# Mutating a minibinder against pdtaR

The target is the putative transcriptional regulatory protein pdtaR from Rhodobacterales, possibly just one domain of it: MVSAQGDSRADDTRNTSRPTRVLVVEDEALIGMDLVMTLESWGYVADGPHKNCDQAISALTSFEPDIGILDVNLGRDKTSRPIATEMSRLEIPYLFLTGYSASQTAEDDVLRHAPLLGKPVNHMELRRALLDLVPDRSD

The starting binder had 63 residues: SRLSPVDRRLLEAIAVAILVGGDERLERQSPGYIRRRFPDNPEVLAAYRAILEEARRRRRAAQ

The site was mostly helical, running from the target's Glu28 to Ser41, with His123 alongside. It mixed hydrophobic residues (Leu30, Ile31, Met33, Met37) with acidic ones (Glu28, Asp34, Glu40), and the binder faced it with its first two helices. All structures and changes in binding here were computed, not measured. Each variant was built on the best design so far and compared with it.

## V6A

Val6, in the binder's helix 1, rested against the target's Ser41. V6A gave a better predicted binder and was kept. Alanine made no steady contact, so the contacts don't explain the gain.

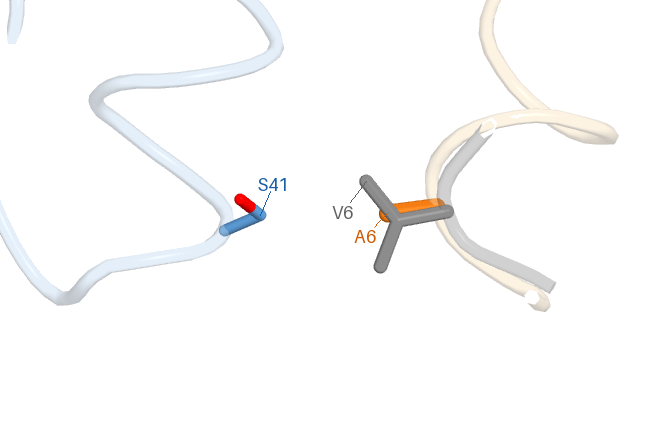
V6A near Ser41, with the old side chain gray, the new one orange and target residues blue. These views use one predicted model apiece and draw its polar contacts as dashes; only those that persist from model to model count as bonds in the text.

## L26F/Q29R

In helix 2, Leu26 packed against the target's Leu30, which Gln29 only grazed. In silico, this variant's affinity fell far below the best design so far. It had no reliable docked position. The aromatic ring may have crowded Leu30, but either mutation could be responsible.

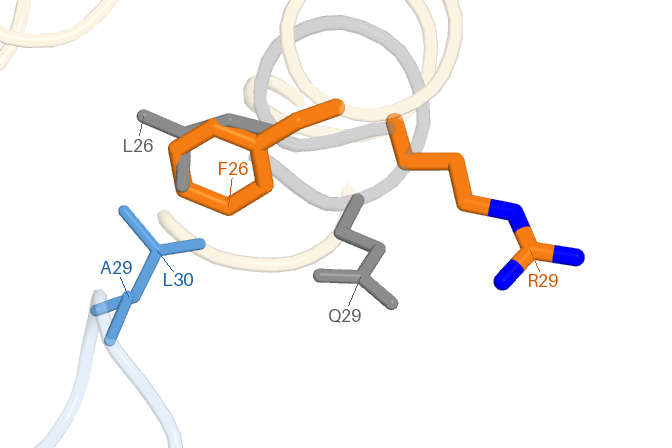
L26F/Q29R overlaid on the earlier pose, near the target's Ala29 and Leu30.

## R37S

Arg37, in helix 2, formed a salt bridge with the target's Asp34 and a hydrogen bond to His123. Predicted binding was severely impaired by R37S. No convincing complex emerged, probably because serine has neither the reach nor the charge for those interactions.

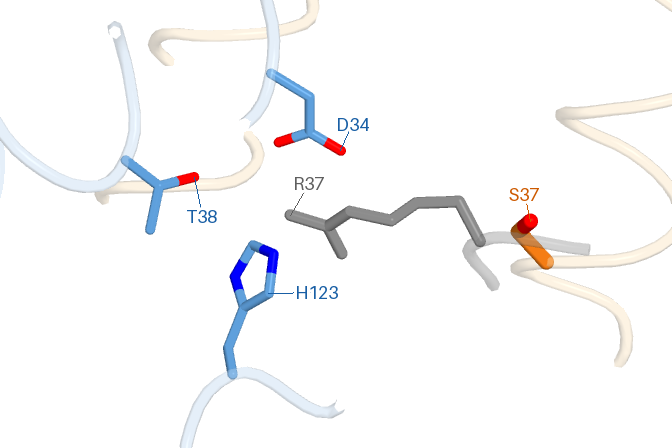
R37S overlaid on the earlier pose, with the target's Asp34, Thr38 and His123.

## S30R

Ser30, in helix 2, lightly touched the target's Leu30. S30R led to a large predicted loss of affinity. The binder's placement became uncertain, suggesting that a long, charged side chain fits poorly beside this leucine.

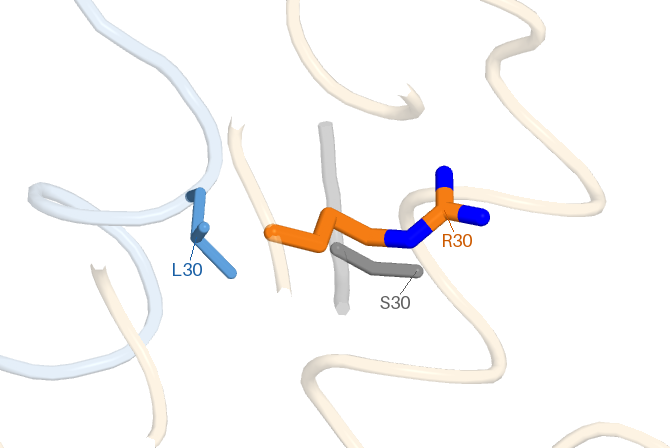
S30R beside the target's Leu30.

## L10R/L26V

Leu10, in helix 1, lay against the target's Asp34, and Leu26 against its Leu30. The pair made a much worse predicted binder, with no dependable pose. Arginine might seem a natural partner for aspartate, but burying its charge could be costly, and valine shortened a hydrophobic contact. Their effects can't be separated.

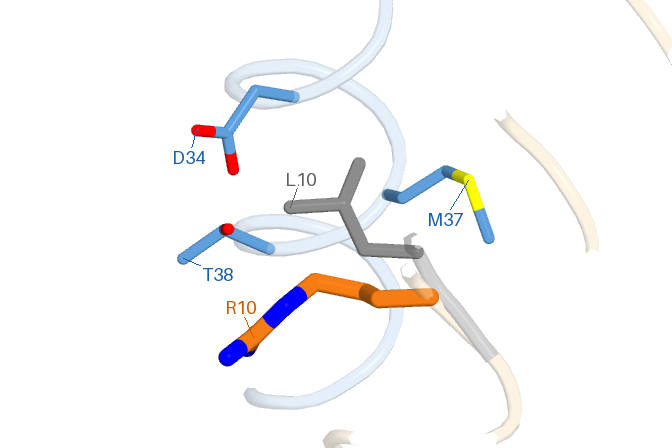
L10R overlaid on the earlier pose, with the target's Asp34, Met37 and Thr38.

## I14T

Ile14 reached the target's Leu30 from helix 1. With I14T, computed affinity declined sharply, and the binding mode was unresolved. Threonine keeps the branched shape but is smaller and more polar, so it likely covered the leucine less well.

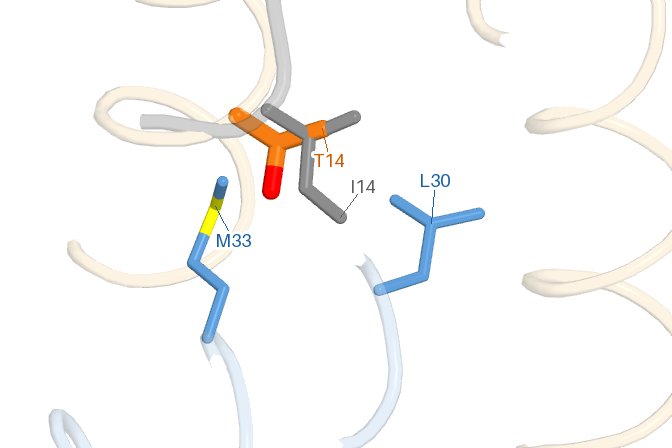
I14T overlaid on the earlier pose, near the target's Leu30 and Met33.

## D7E/L10F

In helix 1, Asp7 had no steady contact, while Leu10 touched the target's Asp34. Modelled binding improved, and both mutations were carried forward.

Phe10 spanned the target's Met33, Asp34 and Met37, and Glu7 brushed Met37. The binder's Ala6 gained Met37, Arg9 formed a salt bridge with Glu40, and Ala13 shifted from Met37 to Met33, while Arg37 lost its hydrogen bond to His123. Aromatic rings pack well against methionine, a plausible reason for the gain, though this variant alone couldn't divide the credit.

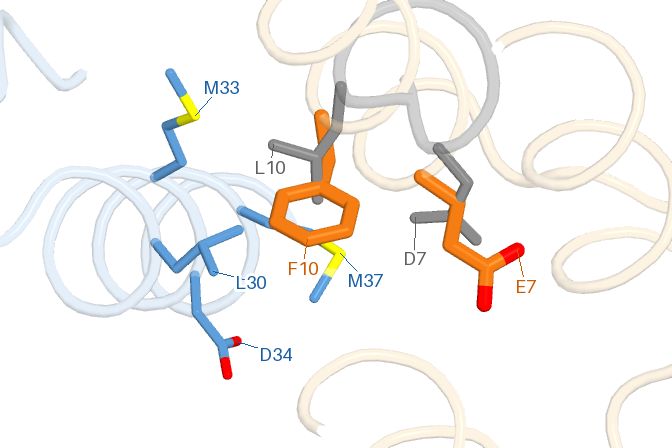
D7E/L10F with the old binder overlaid on the new pose, showing the target's Leu30, Met33, Asp34 and Met37.

## A17E

Ala17, in helix 1, just reached the target's Met33. A17E brought a predicted loss of affinity. Yet Glu17 packed against Met33, and both it and the binder's Asp23 formed salt bridges with the target's Lys51. Perhaps those bridges didn't repay the cost of placing a charge against methionine.

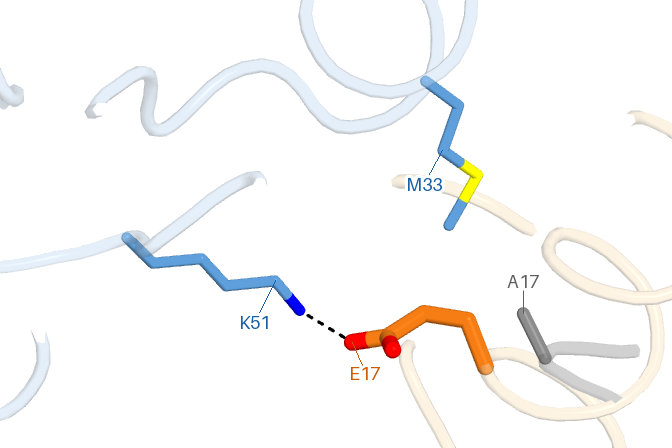
A17E with the target's Met33 and Lys51.

## F10Y/S30V

Phe10 covered the target's Met33, Asp34 and Met37, and Ser30 sat against its Leu30. This combination was a worse predicted binder. Both new residues kept those partners, although the binder's Ala13 lost Met33. The added hydroxyl or the bulkier valine may have disturbed the fit.

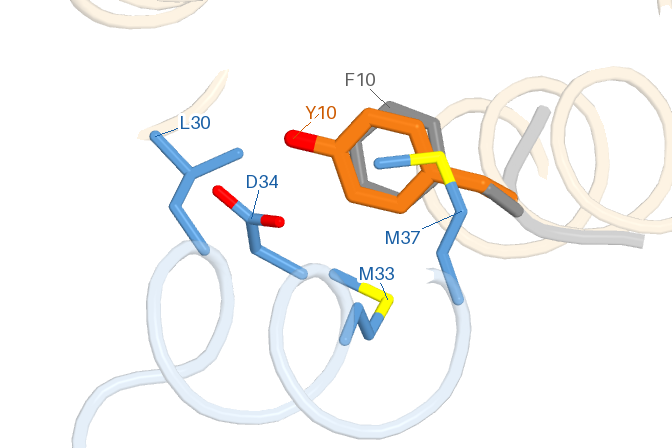
F10Y with the target's Leu30, Met33, Asp34 and Met37.

## L26M

Leu26 still packed against the target's Leu30. In silico, L26M's affinity dropped steeply, and the binder could not be placed with confidence. Methionine is hydrophobic too, so leucine's branched shape probably mattered, consistent with the earlier pairs containing phenylalanine or valine here.

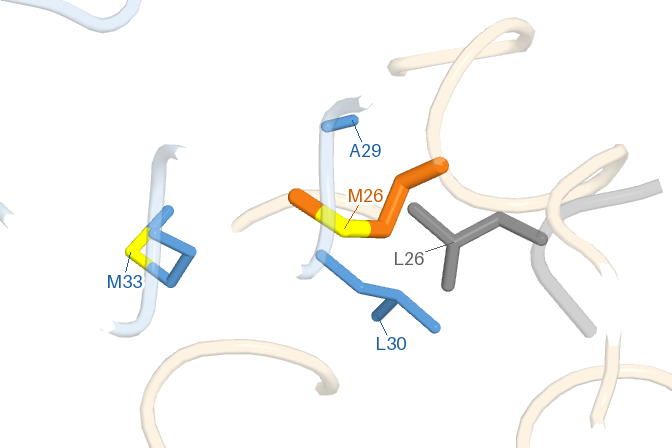
L26M near the target's Ala29, Leu30 and Met33.

## R37K

Arg37 now paired its salt bridge to the target's Asp34 with a hydrogen bond to Thr38. R37K left predicted binding badly impaired, without a credible pose. Since neither serine nor lysine could substitute, the site seems to need arginine's guanidinium group, which can donate hydrogen bonds in several directions.

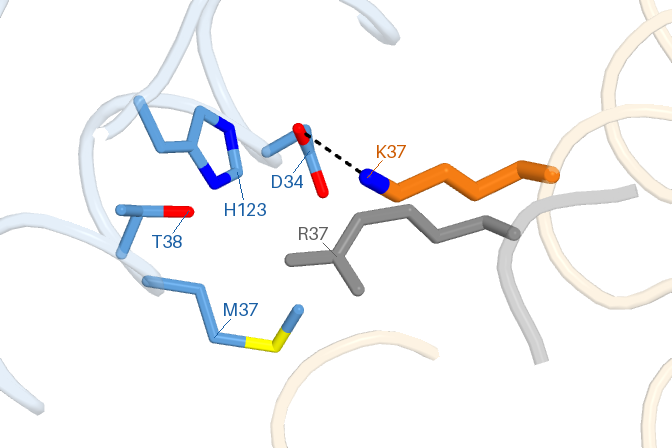
R37K with the target's Asp34, Met37, Thr38 and His123.

## F10L/I14T

Phe10 lay across the target's Met33, Asp34 and Met37, with Ile14 on its Leu30. Changing both caused a large predicted affinity loss and left no well-defined complex. I14T had already done that alone in an earlier background, so this said little about F10L.

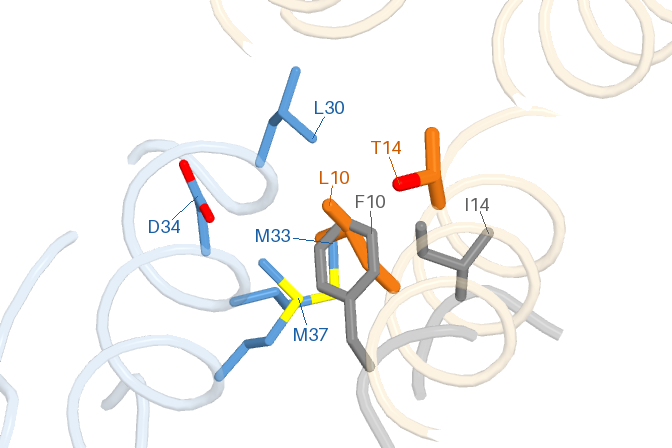
F10L/I14T with the target's Leu30, Met33, Asp34 and Met37.

## E7A

Glu7 made only glancing contact with the target's Met37. E7A gave a far worse predicted binder.

Ala7 had no steady partner, and the binder's Ala6 lost Met37, Arg9 lost its bridge to Glu40, and Ala13 slid back from Met33 to Met37. New contacts from Phe10 to the target's Leu30 and from Arg25 to its Asp27 backbone evidently didn't compensate. Glu7 may have helped position helix 1, which its own slight contact wouldn't reveal.

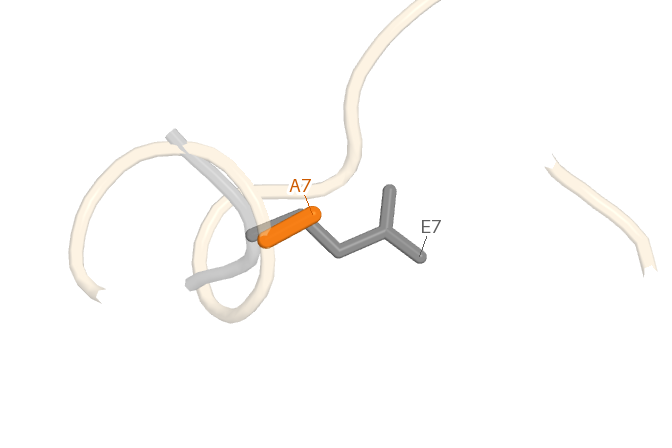
E7A with the old binder overlaid on the new pose and no target residue close enough to draw.

## F10L

This time Phe10, on the target's Met33, Asp34 and Met37, was changed alone. Computed affinity fell well below the best design so far.

Leu10 kept Asp34 and Met37 but missed Met33. The binder also lost the contacts of Arg9 with Glu40, Ala13 with Met33 and Phe38 with Met37, though Arg37 regained His123. This isolated the ring's contribution: it apparently spanned both methionines and helped seat its neighbors.

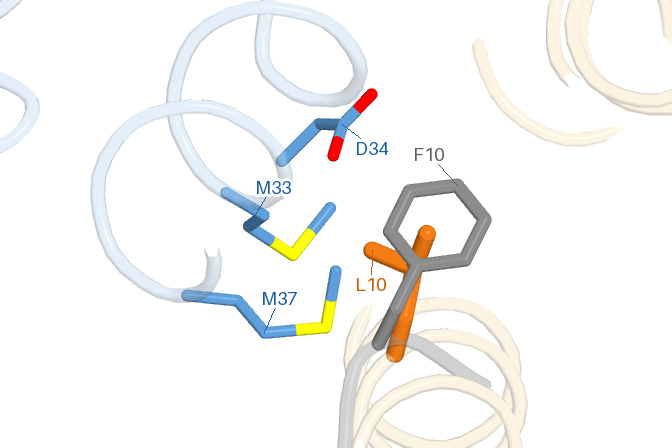
F10L with the old binder overlaid on the new pose, showing the target's Met33, Asp34 and Met37.

## A6M/R9K

In helix 1, Ala6 nestled against the target's Met37, Glu40 and Ser41, and Arg9 bridged to Glu40. Predicted binding was heavily impaired in this variant.

Both new residues touched only Met37, and the salt bridge vanished. The binder's Ala13 and Phe38 lost their methionine contacts, Ile34 and Tyr48 gained the target's Leu30, and Arg25 came near the like-charged Lys51. Extra bulk at position 6 or lysine's shorter reach could have shifted the binder.

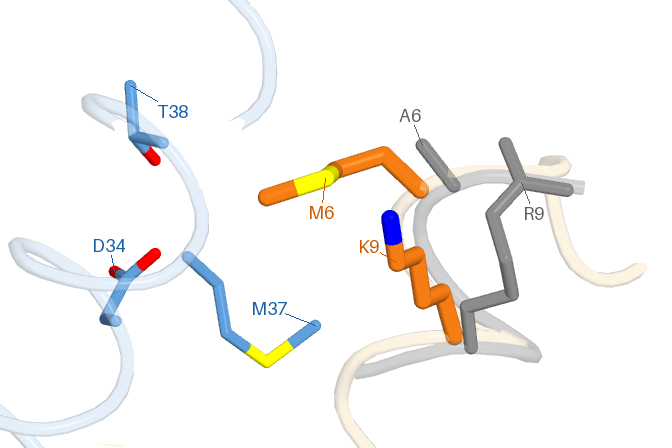
A6M/R9K with the old binder overlaid on the new pose, showing the target's Asp34, Met37 and Thr38.

## A13L/A17I

Ala13 packed against the target's Met33, which Ala17 only skimmed. Enlarging both produced a large predicted loss of affinity. No trustworthy pose remained. Helix 1 probably lay too close to Met33 for the added bulk, though either mutation might be the cause.

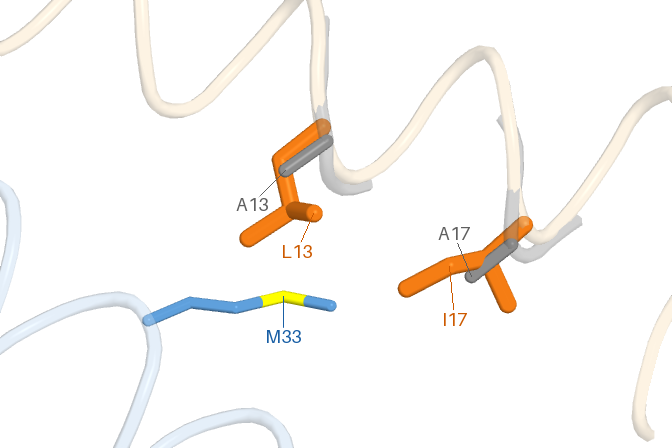
A13L/A17I overlaid on the earlier pose, beside the target's Met33.

## R25K

Arg25, in helix 2, had no steady target contact. R25K made a better predicted binder and was kept. Lys25 formed a salt bridge with the target's Glu28, a loop residue at the edge of the site. The charge was unchanged, so lysine's geometry presumably suited that pairing better.

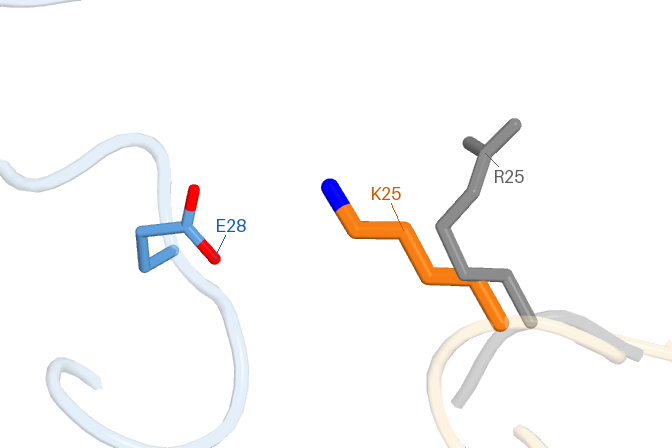
R25K with the target's Glu28.

## What this target wants from a binder

The best design overall carried V6A/D7E/L10F/R25K and had a confidently modelled interface, with far better predicted binding than the start: SRLSPAERRFLEAIAVAILVGGDEKLERQSPGYIRRRFPDNPEVLAAYRAILEEARRRRRAAQ

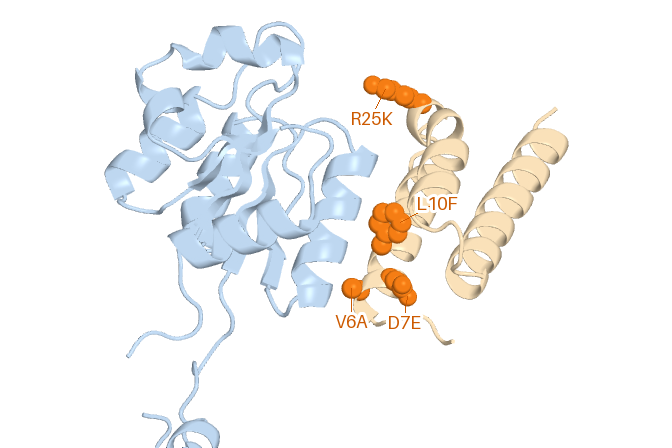
The final complex, with the target pale blue, the binder pale orange and side chains that differ from the start as orange spheres.

The predictions favor closely fitted hydrophobic packing. The binder's Phe10 should span the target's Met33 and Met37, with Phe38 also on Met37, while Ile14 and Leu26 cover the target's Leu30. Small residues appear to suit binder positions 6, 13, 17 and 30, though 13 was only changed in a pair.

The favored polar anchor is the binder's Arg37, bonding to the target's Asp34 and Thr38. Tyr33, never mutated, also hydrogen-bonded to Asp34. At the edges, Arg9 pairs with the target's Glu40 and Lys25 with its Glu28. Glu7 is worth keeping despite its minimal contact.

The predictions argue against charges at binder positions 17 and 30, a polar residue at 14, and seemingly conservative swaps such as L26M, R37K and F10L. Extra salt bridges alone, as A17E showed, did not guarantee better predicted binding.